The target is a leucine-rich repeat protein from the marine bacterium Tenacibaculum maritimum, and the chain shown may be a single domain of it. The binder is a minibinder, a small helical protein. Every structure and every ranking below was computed by a structure prediction model, whose confidence in the interface stood in for binding; nothing was measured in the lab.

Target sequence: MKISKGILLSIDSTDIKKGVLKLPETVKQICDKVIECNDDLVKVIAPSLTQIGNDNFYVCNALTTFDAPVLTQIGNYNFHECNALTTFDAPVLTQIGNYNFRVCNA

Starting binder sequence: SRLRSSAKIVAGFTPDQFMSFVMMRILGGQGDLMVQLLRVQVEQHPEDAEELKRELDFYREQVERSGRPNAASILKYIAQMDAILEEELERQRQ

Here is the predicted structure of the unmutated complex.
Amino acid sequence: MKISKGILLSIDSTDIKKGVLKLPETVKQICDKVIECNDDLVKVIAPSLTQIGNDNFYVCNALTTFDAPVLTQIGNYNFHECNALTTFDAPVLTQIGNYNFRVCNA
Amino acid sequence: SRLRSSAKIVAGFTPDQFMSFVMMRILGGQGDLMVQLLRVQVEQHPEDAEELKRELDFYREQVERSGRPNAASILKYIAQMDAILEEELERQRQ
């Protein structure tokens, strides 16, 4: 994965281990369009993540679990068509943009 | 209280933002609190009831079609919220 000043800029296939993406504690923010169309991702563990940008987790068909205990903000158009998602743990989230957790409009 | 804190968080939310927040919290295990939060929101912003209903209907259809394993639990909370919104919309028609 590529990280700059606590911002996750990209991931690759080696970052997902047996379906689990565990973000390093240095990752405070996910940039826009970093995690898209991923069929291998089952669980995200993001212990220090405070912010998610826009258009992340688009069509993550296998994603069941998202655990982000200090996440306070998400932008727009996140978690589209994440139809396997059963657990979303962000207990301190206080700011949410538009059109999250939706199906894509065709 | 948790209800009062949640009401402060959602102050100024549009119906889209409010319903996204509610659905996220239901997935986080806070469904009973979110039903109460919707009641407060409808009492304070009855003008939003119709748009909130449209947003809720959108999520209901998504959950029904998703095949997700906890769909029945989510739909239980959606039904409670739907009853709150229909009660307000019926009141507005009188």
């Amino acid at each position: 994965m590529k990280i700059s000043k606590g911002i996750l800029l990209s991931i690759d296939s080696t970052d997902i281990k047996k379906g689990v993406l565990k973000l390093p504690e240095t990752v405070k923010q996910i940039c826009d369009k970093v995690i898209e169309c991923n069929d291998d991702l089952v669980k995200v563990i993001a212990p220090s993540l405070t912010q998610i940008g826009n258009d992340n987790f688009y069509v993550c068909n296998a994603l069941t679990t998202f655990d982000a205990p200090v996440l306070t903000q998400i932008g727009n158009y996140n978690f589209h068509e994440c139809n396997a998602l059963t657990t979303f743990d962000a207990p301190v989230l206080t700011q949410i943009g538009n059109y999250n957790f939706r199906v894509c409009n065709a | 209280s948790r209800l009062r804190s949640s009401a402060k968080i959602v102050a100024g939310f549009t119906p889209d933002q409010f319903m996204s927040f509610v659905m996220m919290r239901i997935l986080g295990g806070q469904g009973d609190l979110m039903v109460q939060l919707l009641r407060v929101q409808v009492e304070q912003h009855p003008e939003d009831a119709e748009e909130l209903k449209r947003e809720l209907d959108f999520y209901r259809e998504q959950v029904e079609r998703s095949g997700r394993p906890n769909a029945a639990s989510i739909l239980k909370y959606i039904a409670q919220m739907d009853a709150i919104l229909e009660e307000e919309l019926e009141r507005q028609r009188q």

The site lies near the end of the target chain shown, mostly on loops, with a short strand contributing T87 and F88. Its surface is mixed. F88, L93, I96 and F101 offer greasy side chains, R102 carries a positive charge, and the loops expose backbone groups that can hydrogen-bond. In the starting model, the binder covered this surface mainly with helix 2 and helix 4, with help from helix 1 and the loop after helix 4. Each design below was made from the running best, which at first was the starting binder, and was compared with it.

### Design 1: M24I/D48H/E64R

This design combined M24I in helix 2 with D48H and E64R in helix 4. It ranked higher than the starting binder and became the running best. M24 had lain against the target's F88, L93 and F101, and I24 kept all of those contacts, one greasy side chain replacing another. Positions 48 and 64 had no lasting contact with the target before or after. Elsewhere, Q17 gained a hydrogen bond to the backbone of I96 and R68 gained one to the backbone of N83, while R25 lost its bond to the backbone of A90. The edits came together, and the contacts do not show which of them mattered.

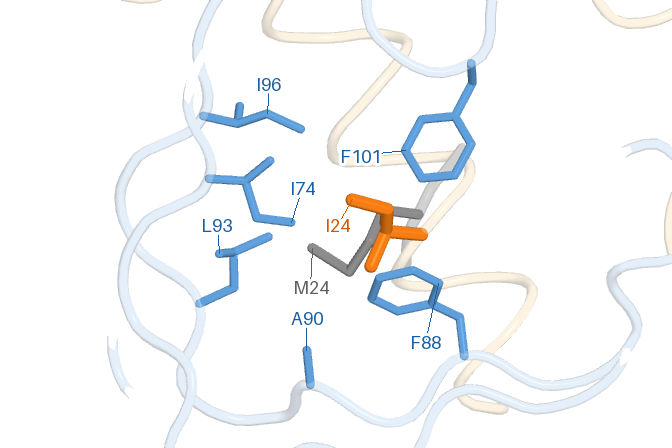
Close-up of M24I, with the old side chain in gray, the new one in orange and target residues I74, F88, A90, L93, I96 and F101 in blue. Only one of the repeated predictions is pictured each time, with dashes for its possible hydrogen bonds; the text counts only contacts that most of the models share.

### Design 2: L38A

The single edit L38A, in helix 3, ranked level with the running best and was not carried forward. L38 had no lasting contact with the target, and neither did A38. The only listed change at the interface was elsewhere: S20, in helix 2, now rested against I96. An edit this far from the target could act only indirectly, through the binder's own fold, and the prediction showed no clear effect of that kind.

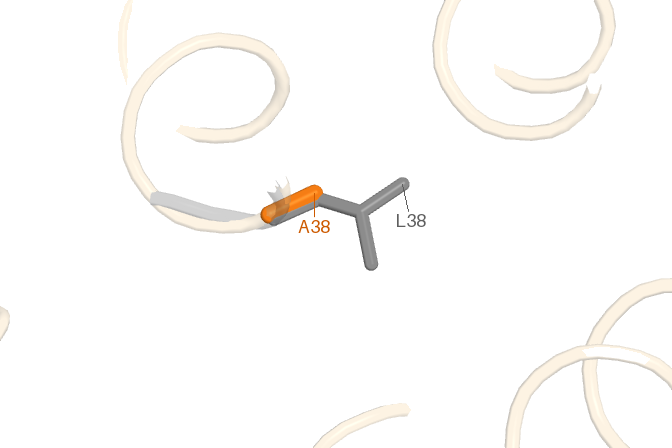
Close-up of L38A; no target residue is close enough to be drawn.

### Design 3: F13I/E55Q/S66R

F13I in the loop before helix 2 was joined by E55Q and S66R in helix 4. The design ranked far lower, so the running best stood. Before the edits, F13 sat against I96, E55 formed a salt bridge with R102, and S66 touched N83. Afterwards the model gave no trustworthy placement of the binder, so the new contacts cannot be read. E55Q did remove a negative charge that had faced R102, which may have contributed, but the share of each edit is unknown.

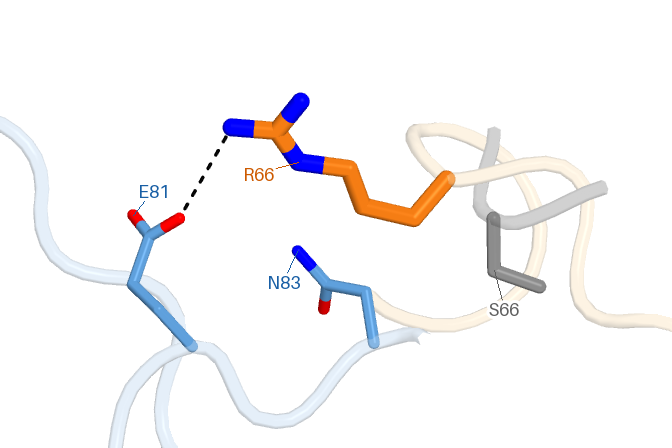
Close-up of S66R, with target residues E81 and N83.

### Design 4: E55M

At position 55 in helix 4, the edit E55M was made alone. It ranked lower than the running best and was dropped. E55 had paired with R102 in a salt bridge; M55 only grazed that residue. The likely reason is charge, since methionine is neutral and cannot form a salt bridge with arginine. D16 also lost its packing against Y99, while S20 gained contact with I96.

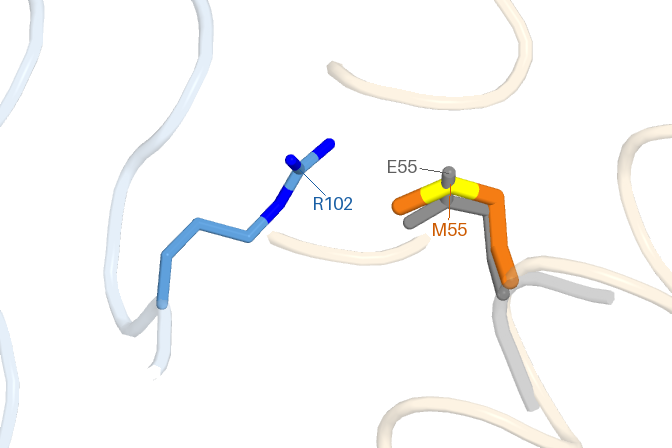
Close-up of E55M, with target residue R102.

### Design 5: Q62Y

Q62Y, also in helix 4, exchanged a polar side chain for a larger aromatic one. It ranked lower, and the running best was kept. Y62 still lay against V103, as Q62 had, and it added a hydrogen bond to N83. In the same model, however, D16 no longer packed against Y99, and R68 lost its hydrogen bond to the backbone of N83. The bulkier ring may have disturbed its surroundings, but that is only an inference. The new bond at position 62 did not bring a better ranking.

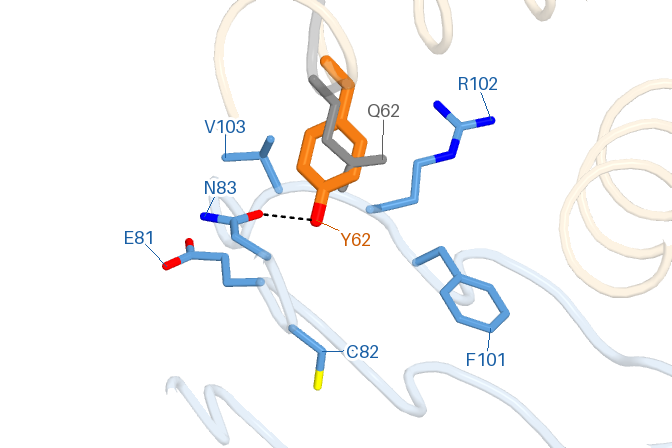
Close-up of Q62Y, with target residues E81, C82, N83, F101, R102 and V103.

### Design 6: I9E

In helix 1, I9E replaced a greasy side chain with a negatively charged one. The design ranked far lower and was not kept. Both I9 and E9 lay against T94, so the local contact list hardly changed. The larger differences were elsewhere: F13 lost I96, F21 moved from L93 to I96, and the backbone hydrogen bond between L27 and F88 disappeared, although Q62 gained contact with R102. A plausible reading is that a charge was poorly suited to a spot where isoleucine had offered a greasy surface.

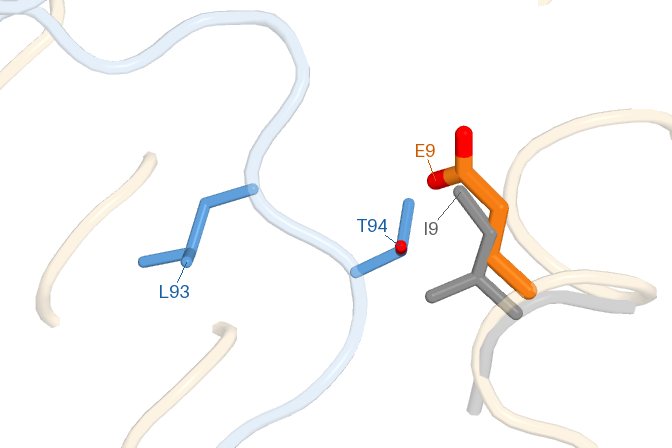
Close-up of I9E, with target residues L93 and T94.

### Design 7: Q17T

Q17T shortened a polar side chain in helix 2. It ranked far lower, leaving the running best unchanged. The side chain of Q17 had hydrogen-bonded to the backbone of I96. T17 instead lay against I96 and hydrogen-bonded to N98, so the position itself was still engaged. Around it, F21 and I24 gained contact with I96, but F21 gave up L93, F58 gave up V103, and L27 lost its backbone bond to F88. The local contacts alone do not account for so large a drop; those losses nearby may be part of it.

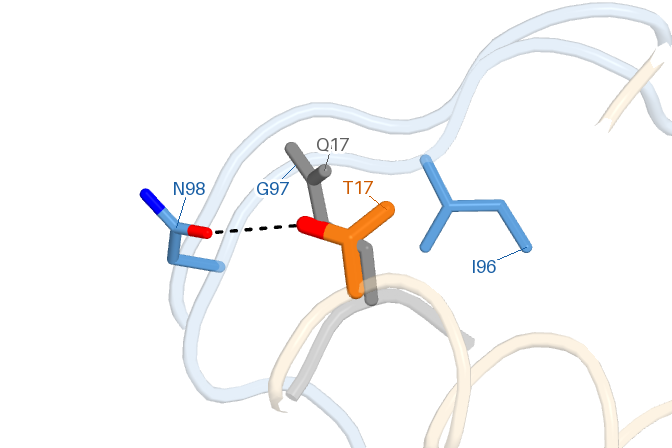
Close-up of Q17T, with target residues I96, G97 and N98.

### Design 8: Q17D/I24Y/F58W

Here Q17D and I24Y, both in helix 2, were combined with F58W in helix 4. The ranking fell far below the running best, and none of the edits was carried forward. In the running best, Q17 bonded to the backbone of I96, I24 filled in against F88, L93 and F101, and F58 covered R102 and V103. The model could not place the edited binder reliably. I24Y and F58W both brought in larger side chains where the old ones already touched the target, so crowding is possible, but no edit can be singled out.

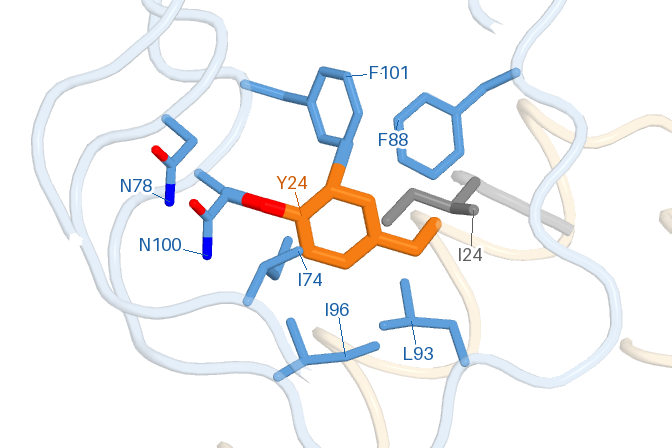
Close-up of I24Y, with target residues I74, N78, F88, L93, I96, N100 and F101.

### Design 9: D16V/E55I/F58V

D16V in helix 2 was made together with E55I and F58V in helix 4. This design ranked far lower, and the running best remained in place. D16 and E55 had each formed a salt bridge with R102, D16 had also hydrogen-bonded to the backbone of Y99, and F58 had lain against R102 and V103. No dependable pose was predicted after the edits. Losing the negative charges around R102 probably hurt, though the smaller side chain at position 58 may also have played a part.

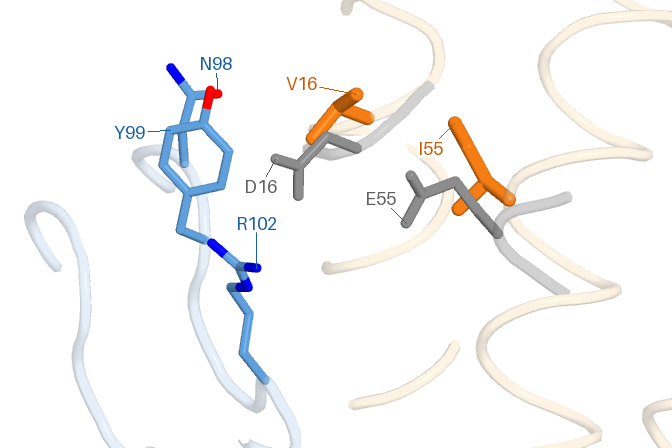
Close-up of D16V and E55I, with target residues N98, Y99 and R102.

### Design 10: L27S

L27S put a small polar side chain in the middle of helix 2. The result ranked far lower and was discarded. L27 had nestled against T86 and F88, and its backbone had hydrogen-bonded to that of F88. S27 made only a slight contact with T86. The neighbouring backbone bond from G28 to F88 was lost too, as were Y59's hydrogen bond to the backbone of N100 and Q62's contact with V103. Serine is probably too small and too polar to replace leucine against F88.

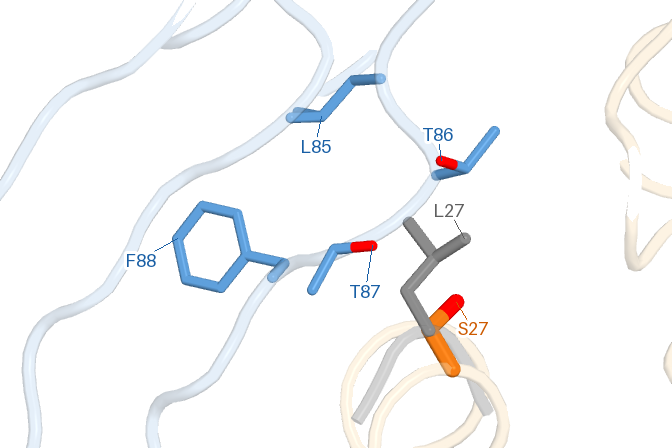
Close-up of L27S, with target residues L85, T86, T87 and F88.

### Design 11: R68K

The edit R68K, in the loop after helix 4, exchanged one positively charged side chain for another. It ranked higher and became the running best. R68 had hydrogen-bonded to the backbone of N83 and L85. K68 kept the bond to L85, gave up the one to N83, and lay against L85 and T86. The closer packing may explain the gain, but the evidence is modest, because a hydrogen bond was lost in exchange.

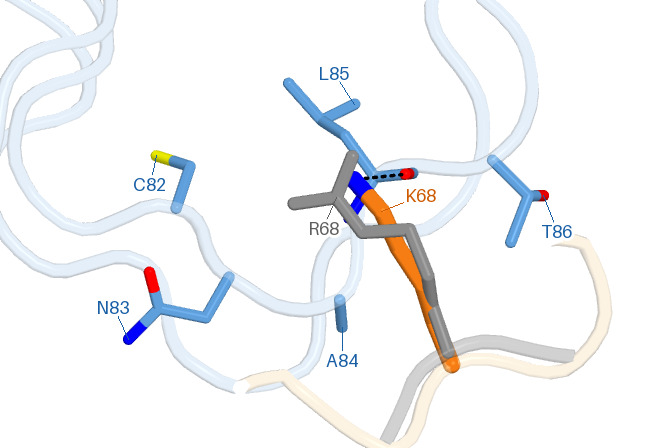
Close-up of R68K, with target residues C82, N83, A84, L85 and T86.

### Design 12: R25V

R25V, in helix 2, replaced a long charged side chain with a short greasy one. It ranked far lower, so K68 was retained and V25 was not. R25 had hydrogen-bonded to the backbone of P91 and L93 while resting against P91; V25 made no lasting contact with the target. Valine's side chain cannot hydrogen-bond, which probably accounts for much of the drop. New contacts from S20 to I96 and from L27 to L85 did not make up for it.

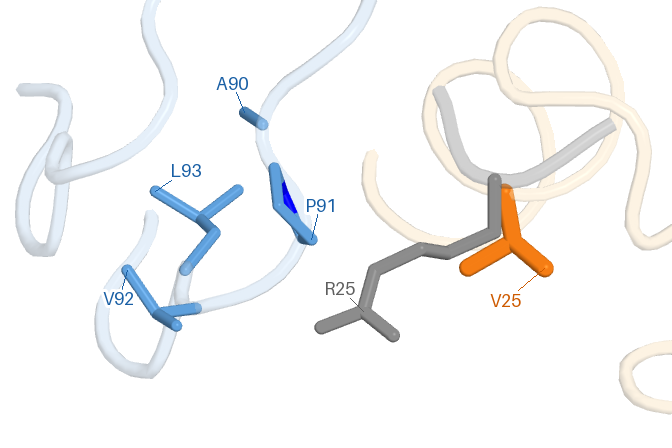
Close-up of R25V, with target residues A90, P91, V92 and L93.

### Design 13: S20Y/R25M/L27R

Three helix 2 edits, S20Y, R25M and L27R, were made at once. The design ranked far lower, and the running best was unchanged. S20 had made only light contact with I96 and N100, whereas R25 bonded to the backbone of P91 and L93, and L27 lay against T86, T87 and F88. The edited binder had no reliable predicted pose. L27R placed a charge where a greasy side chain had met F88, a likely problem, but its effect cannot be separated from the others.

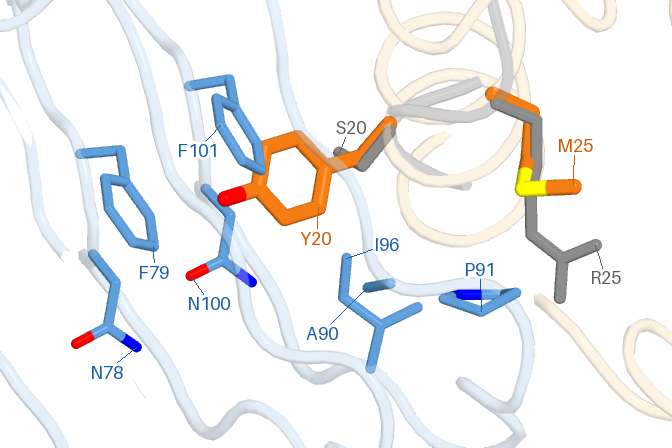
Close-up of S20Y and R25M, with the variant laid onto the earlier design's pose and target residues N78, F79, A90, P91, I96, N100 and F101.

### Design 14: I24R

I24R changed a single residue in helix 2, from greasy to positively charged. It ranked far lower and was not carried forward. I24 had sat among F88, L93 and F101, and with R24 the model no longer found a pose it could support. The probable cause is that a charged side chain is a poor match for these greasy neighbours.

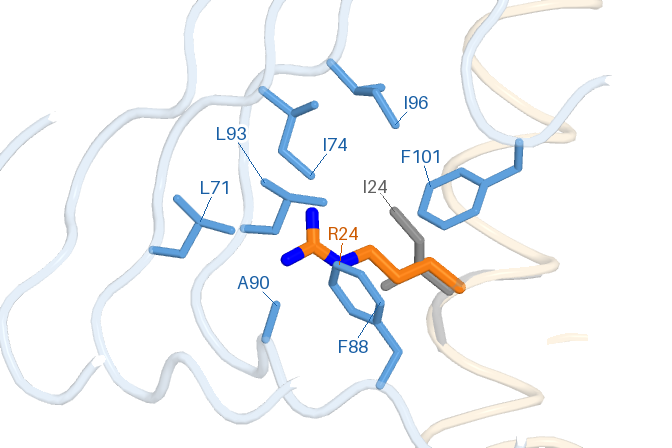
Close-up of I24R, with the variant laid onto the earlier design's pose and target residues L71, I74, F88, A90, L93, I96 and F101.

### Design 15: D16L/L27M/K68R

D16L and L27M in helix 2 were combined with K68R, which restored the starting residue in the loop. The design ranked far lower, and K68 stayed in the running best. L16 touched N98 but had lost D16's salt bridge with R102 and its bond to the backbone of Y99. M27 moved onto F101, giving up T86, T87, F88 and the backbone bond to F88. R68 now contacted C82 and N83 instead of L85 and T86. R25 also lost P91. The loss of negative charge at position 16 is a reasonable suspect, but the edits were not separated here.

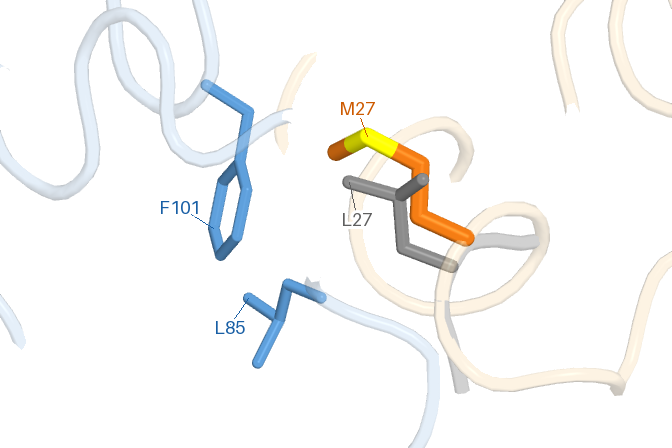
Close-up of L27M, with the old binder laid onto the new pose and target residues L85 and F101.

### Design 16: S20A

S20A, in helix 2, removed a small polar group. This design ranked higher and became the running best. S20 had only brushed I96 and N100, and A20 only brushed I96 and F101. R25 lost its packing against P91, yet the ranking still rose. Alanine is slightly less polar and may sit more easily beside I96 and F101, but contacts this light do not really explain the gain.

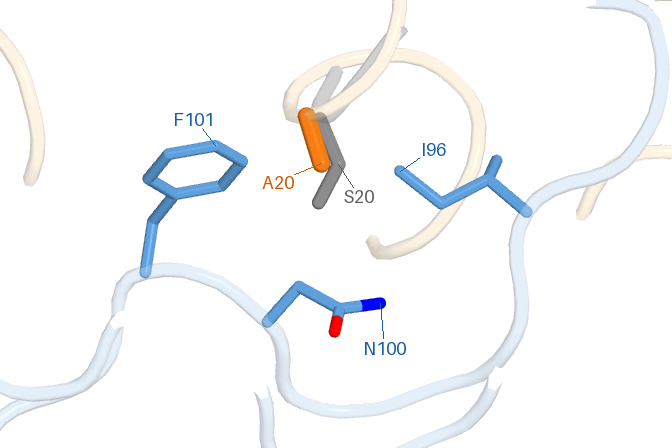
Close-up of S20A, with target residues I96, N100 and F101.

### Design 17: D16L

D16L was made alone in helix 2, on the background that now carried A20. It ranked far lower, and the running best was kept. L16 lay against N98 and Y99, but the salt bridge with R102 and the hydrogen bond to the backbone of Y99 were gone. R25 regained P91, and Q62 gained contacts with F101 and R102; even so, the ranking fell. Leucine has no charge to offer R102, which is the most likely reason.

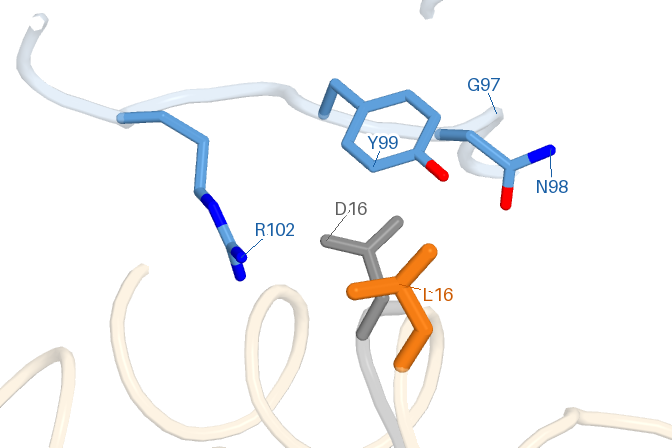
Close-up of D16L, with target residues G97, N98, Y99 and R102.

### Overall best design

The best design overall was the one that introduced S20A. It carried M24I, D48H, E64R, R68K and S20A, and it ranked far higher than the starting binder, with a confidently predicted interface.

Final binder sequence: SRLRSSAKIVAGFTPDQFMAFVMIRILGGQGDLMVQLLRVQVEQHPEHAEELKRELDFYREQVRRSGKPNAASILKYIAQMDAILEEELERQRQ

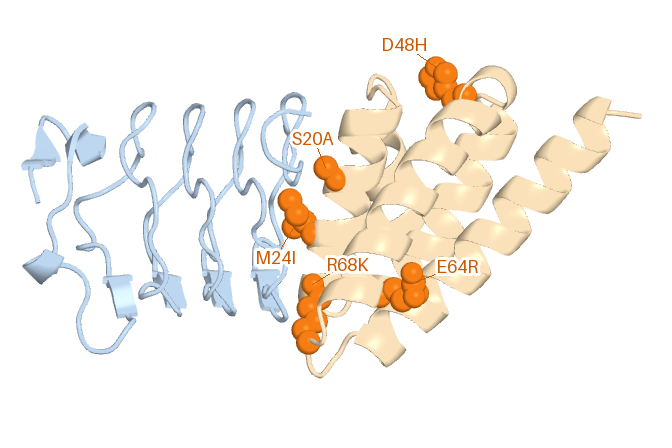
The whole final complex, with the target in pale blue, the binder in pale orange and the side chains that differ from the start shown as orange spheres.

### What this target wants from a binder

The predictions favored a greasy core on helix 2, ringed by charged and polar side chains. Position 24 needed a greasy side chain against F88, L93 and F101: isoleucine served well and arginine did not. Position 27 favored leucine, and serine was a poor substitute. Position 9 favored isoleucine over glutamate.

Around R102, the predictions favored acids. Replacing D16 with leucine was costly even when it was the only edit, and replacing E55 with methionine did plainly lower the ranking, though less severely. R25 was best kept for its hydrogen bonds to the backbone of P91 and L93. Q17 was preferred to threonine, for reasons the contacts only partly show, and Q62 was preferred to tyrosine. At position 68, lysine ranked above arginine, and at position 20, small alanine ranked above serine.

Some lessons remain open. F13, F58 and S66 were changed only alongside other residues, so their own importance is unsettled, as are the separate effects of D48H and E64R. The clearest things to avoid are a charge or a small polar residue in the greasy core, and the loss of the acids facing R102 or of the hydrogen-bonding arginine at position 25.